# Fitting an antibody Fv to acyl carrier protein

Target, acyl carrier protein from Bacillota: MRNKILQILKENVFELLNKDIDENTKLISTGYLESFDVINLITLFEKEFNIDIKLEEIELSSFETVIAMEELIKYYVK

Starting Fv: VH: EVQLVESGGGLVQPGGSLRLSCAASGFTISGYSMHWVRQAPGKGLEWVAAIAVRSGRAYYADSVKGRFTISADTSKNTAYLQMNSLRAEDTAVYYCSRFGVLEGFDVWGQGTLVTVSS VL: DIQMTQSPSSLSASVGDRVTITCRASQDNPKFAAWYQQKPGKAPKLLIYSVTRLQSGVPSRFSGSRSGTDFTLTISSLQPEDFATYYCQQLYGYRFTFGQGTKVEIK

The two are predicted to dock like this:
């Protein structure tokens, strides 16, 4: 799961194309992810993991690191 | 106090150019995306452009792509809209606003009027 | 192409009435909705963001909800100061779309 999240980020977020990031790299507070990247990432995660993420149920901190994103996805996976 | 103030609007001939400014106070624009939203007389709101201030990535509505350029200067805490090849349909009040997906467009300026004479 | 169909385009209601305004998104699984109030000669004011979240300083008589592709703004007891035009707004990908507006007139 974690490696797939990293792959999605590197393939779909322009600021991360040439960055060496890991599961603990901060993405929101550094500015590598912007607010509308979050909407796009939600769509990509829903497709990859076959889940339905509700924006009203999440915090921006859920996108701070790959570890936080993994926890978010696990919450929605049965 | 969080505030946005637009300036630079005016009367311009078709084909002309204008540069709008959006000066921010009470917060640092680098933490947000900055946007321009316009409203033609008697019409609804139309999104125009956005800049993700830290990355410098810009996004445009199809109606303005290739003619308008959004930019930001973090040292002046100011966003800009360079409008070239202006058309009559660009006549509107231009608002600037800041956006976050978990915040919405929560702060707006008072707007600046751009009139493109036909 | 992402479109918002806002209804009604206008309405008249009495002080104390419950008012409902609906926006329908054109795509199947819309994620973001926000609602704005605009009075003549003024900038829009945010009421509701992230579908249901009330902006600070906005009276609790305003609420937002979602059912499928429909987003709804409700004013539980209309007040004289609620005379305004209301806009819904969606974000999908990198595209921002506003509804055409609903003018609320108080009798």
């Amino acid at each position: 799961m974690r490696n797939k999240i990293l792959q999605i980020l590197k393939e779909n977020v322009f600021e991360l194309l040439n960055k060496d990031i890991d599961e603990n790299t901060k993405l929101i507070s550094t500015g590598y992810l912007e607010s509308f990247d979050v909407i796009n990432l939600i769509t990509l995660f829903e497709k990859e993991f076959n889940i339905d993420i509700k924006l009203e149920e999440i915090e921006l901190s859920s996108f701070e690191t790959v570890i936080a994103m993994e926890e978010l996805i696990k919450y929605y996976v049965k | 106090e969080v505030q946005l103030v637009e300036s630079g609007g005016g009367l311009v001939q078709p084909g002309g150019s204008l540069r709008l400014s959006c000066a921010a106070s009470g917060f640092t624009i680098s933490g947000y995306s900055m946007h321009w939203v316009r409203q033609a007389p008697g019409k609804g709101l139309e999104w125009v452009a956005a800049i993700a201030v830290r990355s410098g990535r810009a996004y445009y509505a199809d109606s303005v792509k290739g003619r308008f350029t959004i930019s930001a200067d973090t040292s002046k805490n100011t966003a800009y809209l360079q409008m070239n090849s202006l058309r009559a349909e660009d006549t509107a009040v231009y608002y600037c606003s800041r956006f976050g997906v978990l915040e919405g467009f929560d702060v707006w300026g008072q707007g600046t009027l751009v009139t493109v004479s036909s | 192409d992402i479109q918002m169909t806002q209804s009604p385009s206008s309405l008249s209601a009495s002080v104390g009435d419950r008012v409902t305004i609906t926006c329908r998104a054109s795509q199947d699984n819309p994620k973001f909705a926000a609602w704005y109030q605009q009075k003549p000669g003024k900038a829009p004011k945010l009421l509701i963001y992230s579908v249901t979240r009330l902006q600070s300083g906005v009276p609790s008589r305003f609420s937002g909800s979602r059912s499928g592709t429909d987003f709804t703004l409700t004013i539980s007891s209309l007040q004289p100061e609620d005379f305004a035009t209301y806009y819904c707004q969606q974000l999908y990908g990198y595209r921002f779309t506003f509804g055409q507006g609903t003018k609320v007139e108080i009798k």

All structures and binding effects here are computed, not measured, and may be mistaken. HC and LC mark the binder's heavy and light chains, each numbered sequentially; residues without either label are the target's.

The site is a largely helical, hydrophobic patch around F36, I39 and L55. Acids flank it, with E15, E34 and D37 on one side and E46 and D52 on the other.

## The patch and its acidic flanks

The first candidate is HC R57->Y + LC K31->M + LC L91->P. HC R57 rests on F14, LC K31 forms salt bridges with E46 and D52, and LC L91 meets I39. The combination is expected to weaken binding. The F14 and I39 contacts survive, but methionine only grazes T43, so the lost salt bridges are a likely cost.

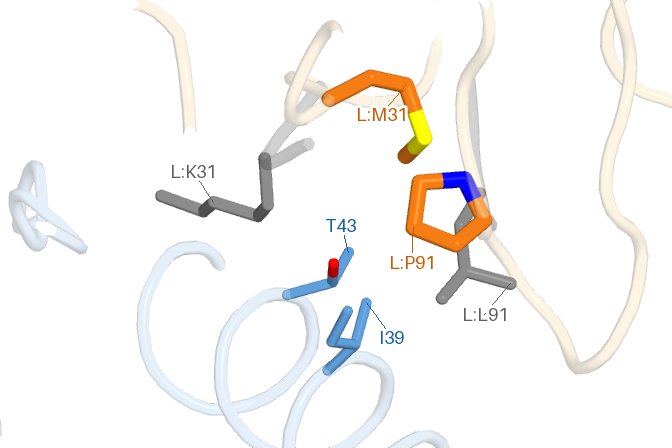
LC K31->M + LC L91->P near I39 and T43, with old side chains gray, new ones orange and target residues blue. The close-ups each come from a single predicted structure, whose polar contacts are dashed; only those that persist from model to model count as bonds in the text.

Next comes HC R54->D + HC V101->D + LC Y94->M. The arginine touches G31, the valine sits against S35, V38, I39 and L55, and the tyrosine covers F36 and hydrogen-bonds to D37. Predicted binding deteriorates versus the starting design. No reliable pose emerges, though a carboxylate among hydrophobic residues is a plausible liability.

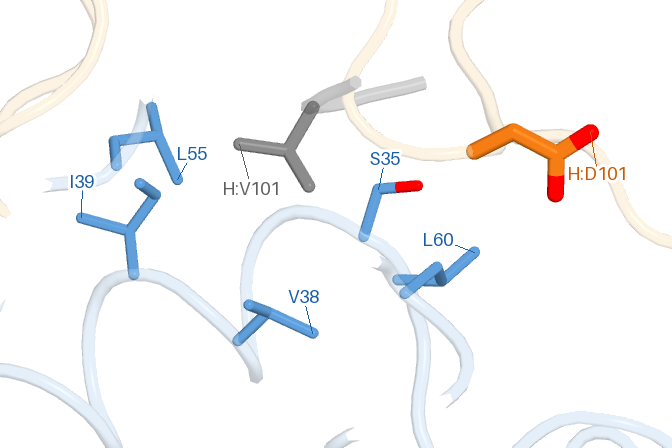
HC V101->D, overlaid on the earlier pose, with S35, V38, I39, L55 and L60.

HC A52->K + LC F32->Y + LC R53->K replaces an alanine against E34 and F36, a phenylalanine on L55, and an arginine bonded to the I58 backbone. These changes strengthen modelled binding and are carried forward. HC K52 bridges E15 and D37, LC Y32 adds I39, and LC K53 gives up the backbone bond. Pairing with two acids may drive the gain, but this candidate does not isolate it.

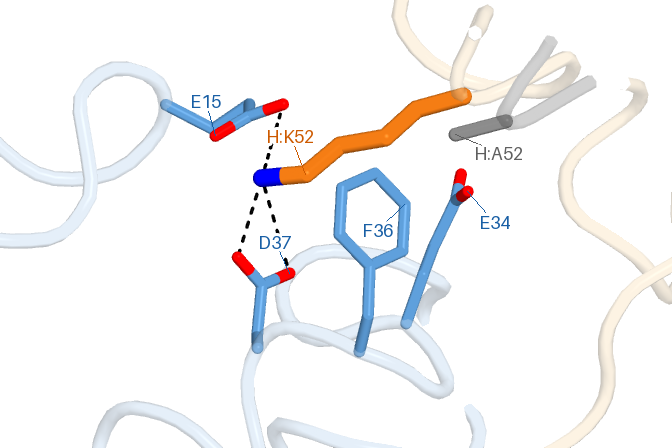
HC A52->K among E15, E34, F36 and D37.

HC K52->R exchanges the lysine bridging E15 and D37 for another cation. It is expected to leave binding about as is, and lysine stays. Arginine pairs with E34 and D37, suggesting that either cation suits this acidic cluster.

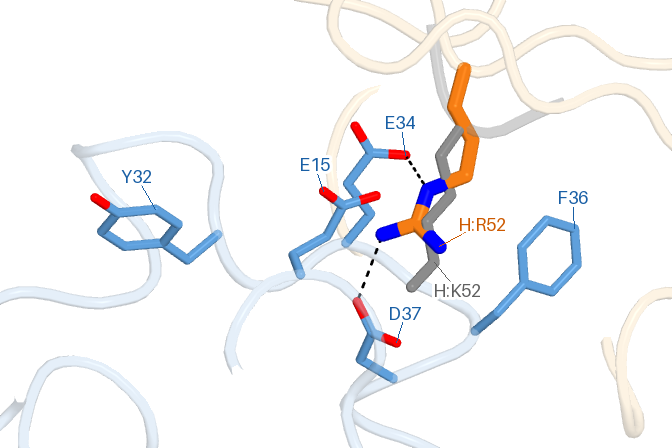
HC K52->R beside E15, E34, F36 and D37.

## The L55 and D52 side

HC L102->D replaces a leucine that now only brushes I39, L55 and I58. Predicted binding improves over the best design so far, and the change is kept. Aspartate makes no lasting target contact, while HC K52 gains packing against E15. These contacts do not clearly explain the gain.

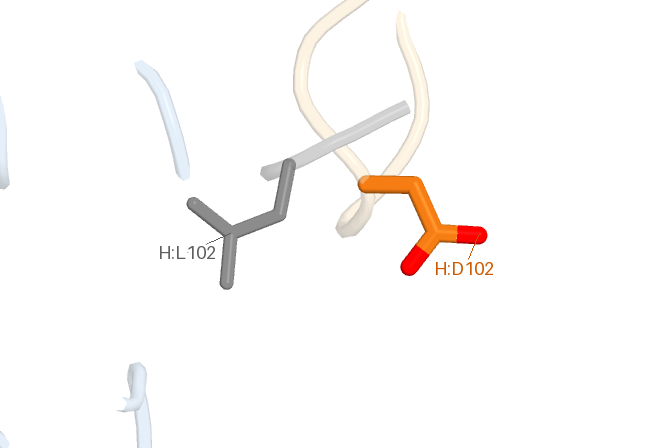
HC L102->D, with no target residue near enough to draw.

LC N29->K alters an asparagine hydrogen-bonded to D52. The change weakens computed binding to the target. Lysine merely skims I51, although LC R66 gains a salt bridge to D52. The short polar side chain probably fits better, even near an acid.

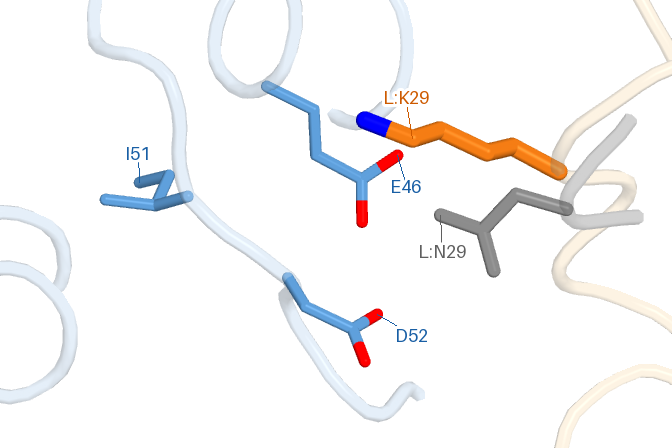
LC N29->K near E46, I51 and D52.

## The loops around F36 and I39

In HC K52->I + LC A33->L + LC Q55->H, only the lysine starts with steady contacts, including its bridges to E15 and D37. The set is expected to weaken binding greatly. No trustworthy pose results, but isoleucine's inability to pair with those acids is a reasonable suspect.

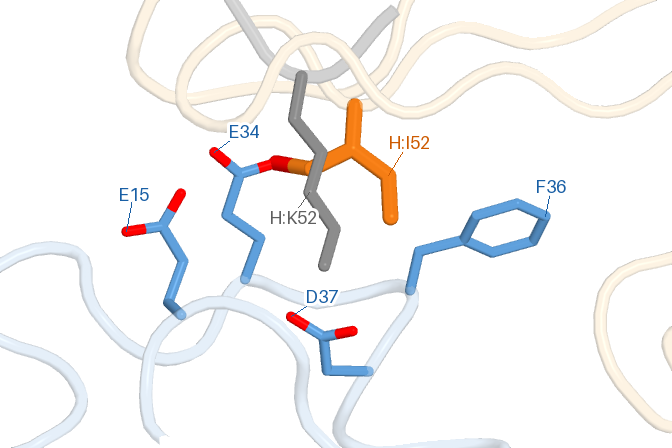
HC K52->I with E15, E34, F36 and D37.

HC Y32->F + LC Y32->W + LC Y92->F swaps three tyrosines: the first grazes E34, the second lies on I39 and L55, and the third brushes T43 and K47. Modelled binding falls below the best design so far. Tryptophan keeps the same partners and LC F92 loses its faint contacts, which leaves the decline largely unexplained.

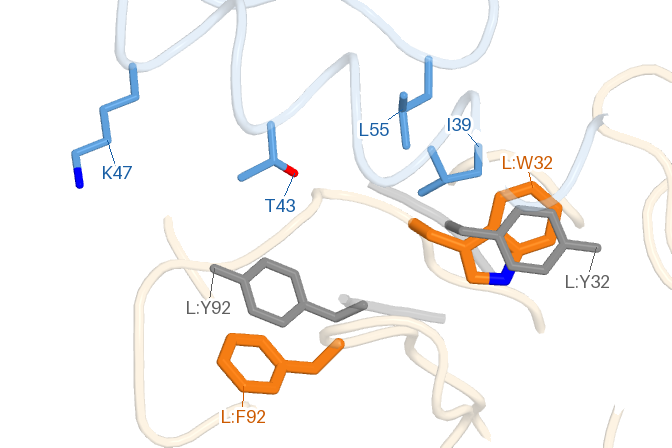
LC Y32->W + LC Y92->F around I39, T43, K47 and L55.

HC K52->R + LC K31->H + LC Y32->K changes the salt-bridging lysines on both flanks and the ring on I39 and L55. Together they sharply weaken predicted binding, and the pose is uncertain. Since arginine alone is tolerated, the LC changes are likelier causes: histidine is mostly uncharged beside E46 and D52, and lysine brings charge to a hydrophobic surface.

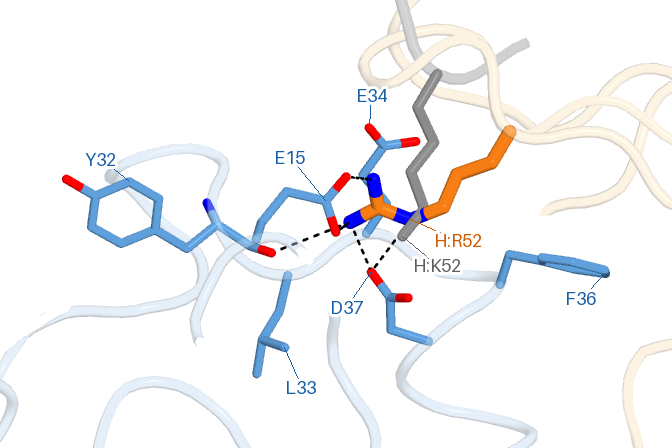
HC K52->R amid E15, L33, E34, F36 and D37.

HC S33->L + LC Y32->W + LC L91->F enlarges three side chains that between them touch F36, I39 and L55. This is expected to weaken binding. Each keeps its partners, but HC Y59 loses F36 and HC K52 loses packing on E15 and E34. The added bulk may displace neighbouring contacts.

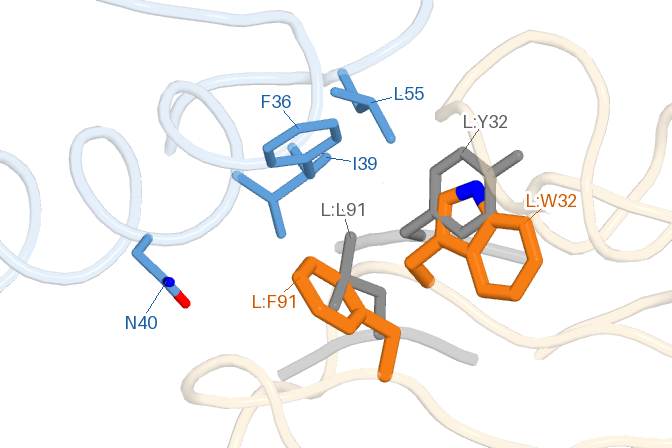
LC L91->F + LC Y32->W with F36, I39, N40 and L55.

## The surface from S35 to L60

HC V101->I extends a valine that by now only skims S35 and L60. Predicted binding deteriorates versus the best design so far. Isoleucine lies against both and forms a backbone hydrogen bond to S35, so the contacts do not account for the loss.

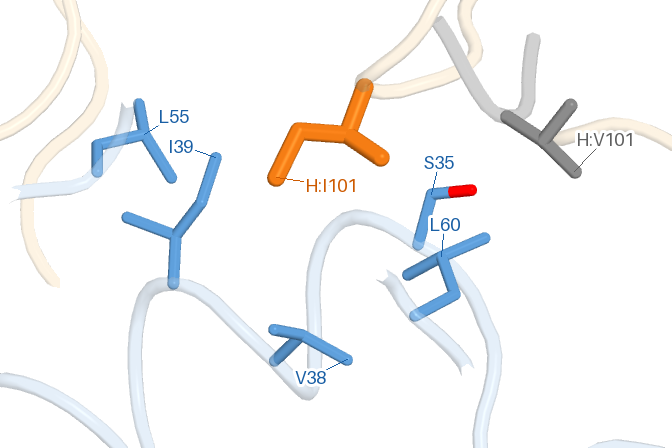
HC V101->I beside S35, V38, I39, L55 and L60.

HC G100->A + HC V101->I + LC L91->G repeats that change while replacing a glycine whose backbone bonds to S35 and a leucine on F36 and I39. The trio strengthens computed binding and is carried forward. HC I101 bonds to S35 and reaches V38 and L55 as well as L60, while the other two hardly touch the target. Since isoleucine alone fares worse, its companions matter, perhaps by making room or reshaping the loop.

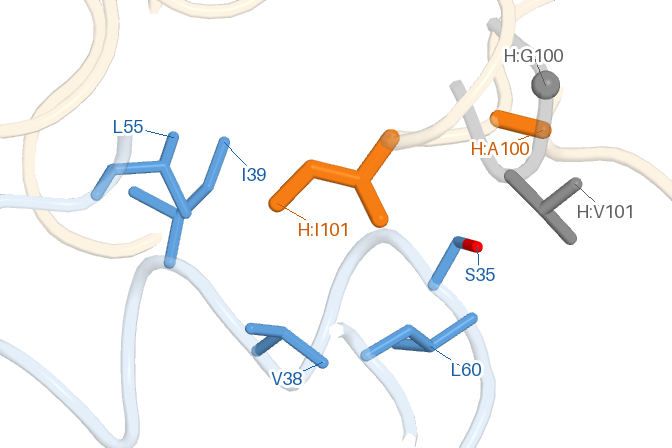
HC V101->I + HC G100->A facing S35, V38, I39, L55 and L60.

LC V51->A trims a valine resting on E56. It is expected to leave binding roughly unchanged, and valine stays. Alanine loses the contact, but LC K53 picks up E56, which may compensate.

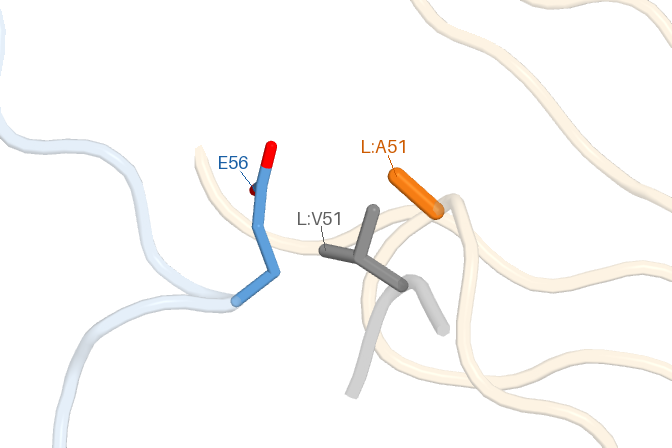
LC V51->A next to E56.

LC A33->L enlarges a residue with no steady target contact. Modelled binding holds about level with the best design so far, so the change is not kept. Leucine just reaches L55, apparently too lightly to matter. This adds suspicion to HC K52->I in the earlier candidate containing both.

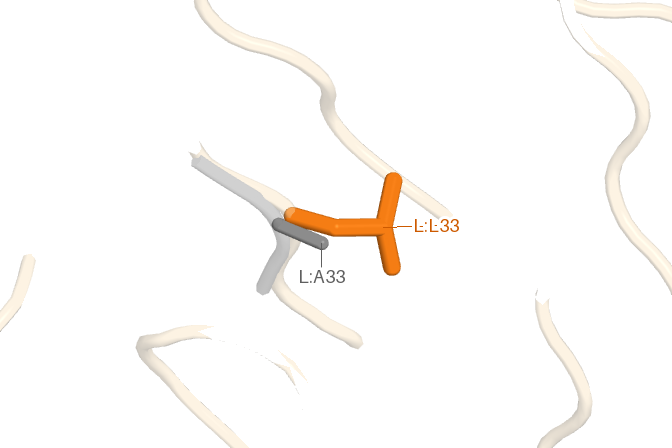
LC A33->L, with no target residue close enough to show.

## The rings and charges around F36 and D37

HC F99->M + LC T52->N + LC Y94->N replaces a ring on F36 and I39, a threonine on E56, and a tyrosine touching F36, D37 and N40. The combination greatly weakens predicted binding and yields no dependable pose. Losing two rings around F36, along with the tyrosine's hydrogen bond to D37, probably undermines the core.

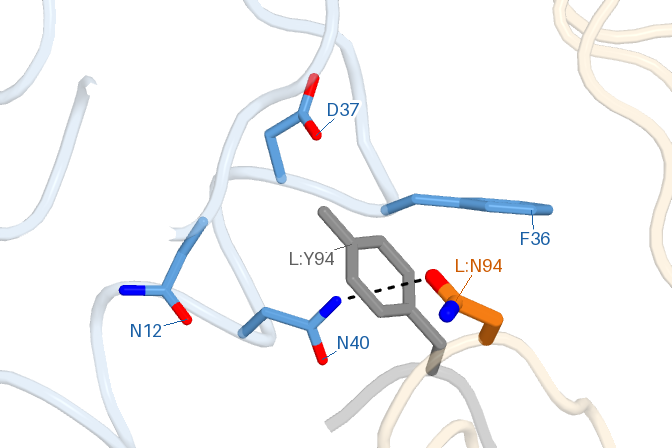
LC Y94->N with N12, F36, D37 and N40.

HC K52->T changes only the lysine that bridges E15 and D37. It is expected to weaken binding. Threonine still touches E34 and F36 but forms neither salt bridge. Taken with the tolerated arginine, this points to the value of a long, positively charged side chain here.

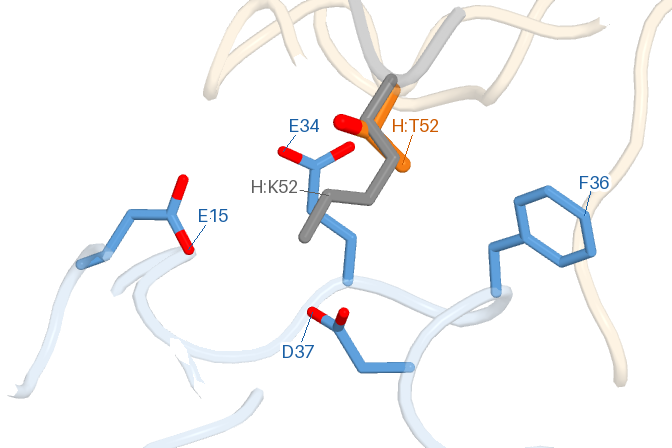
HC K52->T near E15, E34, F36 and D37.

HC R57->F + HC F99->Y + LC F96->I alters the arginine on F14 and two phenylalanines on F36 and I39. Computed binding drops far below the best design so far. LC I96 no longer reaches I39, while the other two keep their partners. A packing gap or a poorly accommodated hydroxyl could contribute, but the contacts do not explain so large a fall.

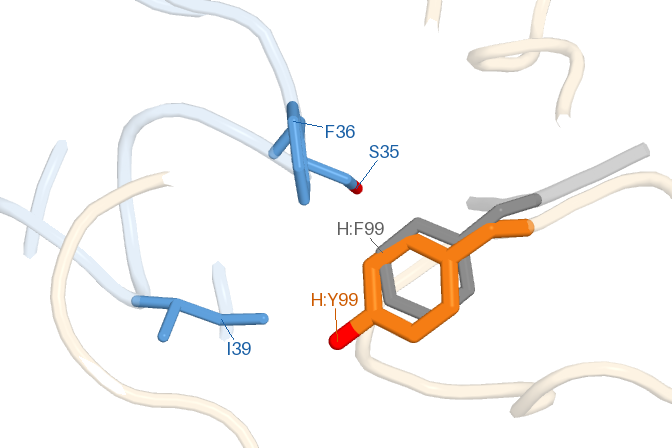
HC F99->Y beside S35, F36 and I39.

## The whole interface

The best design overall carries HC A52->K + HC G100->A + HC V101->I + HC L102->D + LC F32->Y + LC R53->K + LC L91->G. Its predicted binding is far better than the start's, with moderate confidence in the modelled interface.

Final Fv: VH: EVQLVESGGGLVQPGGSLRLSCAASGFTISGYSMHWVRQAPGKGLEWVAAIKVRSGRAYYADSVKGRFTISADTSKNTAYLQMNSLRAEDTAVYYCSRFAIDEGFDVWGQGTLVTVSS VL: DIQMTQSPSSLSASVGDRVTITCRASQDNPKYAAWYQQKPGKAPKLLIYSVTKLQSGVPSRFSGSRSGTDFTLTISSLQPEDFATYYCQQGYGYRFTFGQGTKVEIK

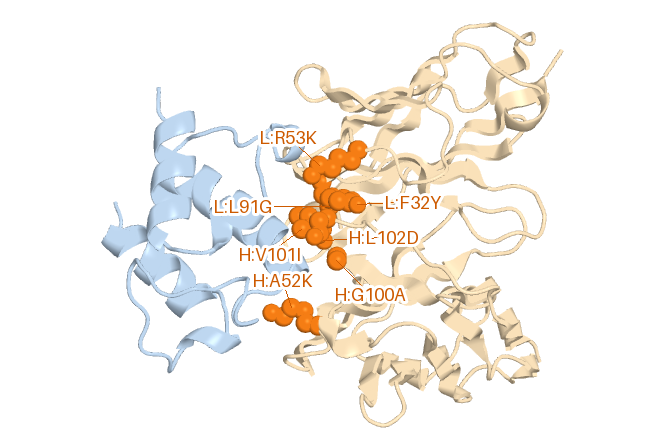
The final complex, with the target pale blue, the binder pale orange and side chains that differ from the start as orange spheres.

The predictions favor an aromatic core with a positive charge on each flank. HC F99 and LC F96 cover F36 and I39, LC Y94 meets F36 and hydrogen-bonds to D37, and LC Y32 spans I39 and L55. Lysine or arginine at HC 52 pairs with the acids around D37, while LC K31 pairs with E46 and D52. Of these positions, only HC 52 is tested by single changes.

They also favor asparagine over lysine at LC 29, aspartate over leucine at HC 102, and isoleucine at HC 101 when accompanied by HC A100 and LC G91. They disfavor combinations that remove either flanking charge, strip or enlarge the core rings, or put charge against I39 and L55.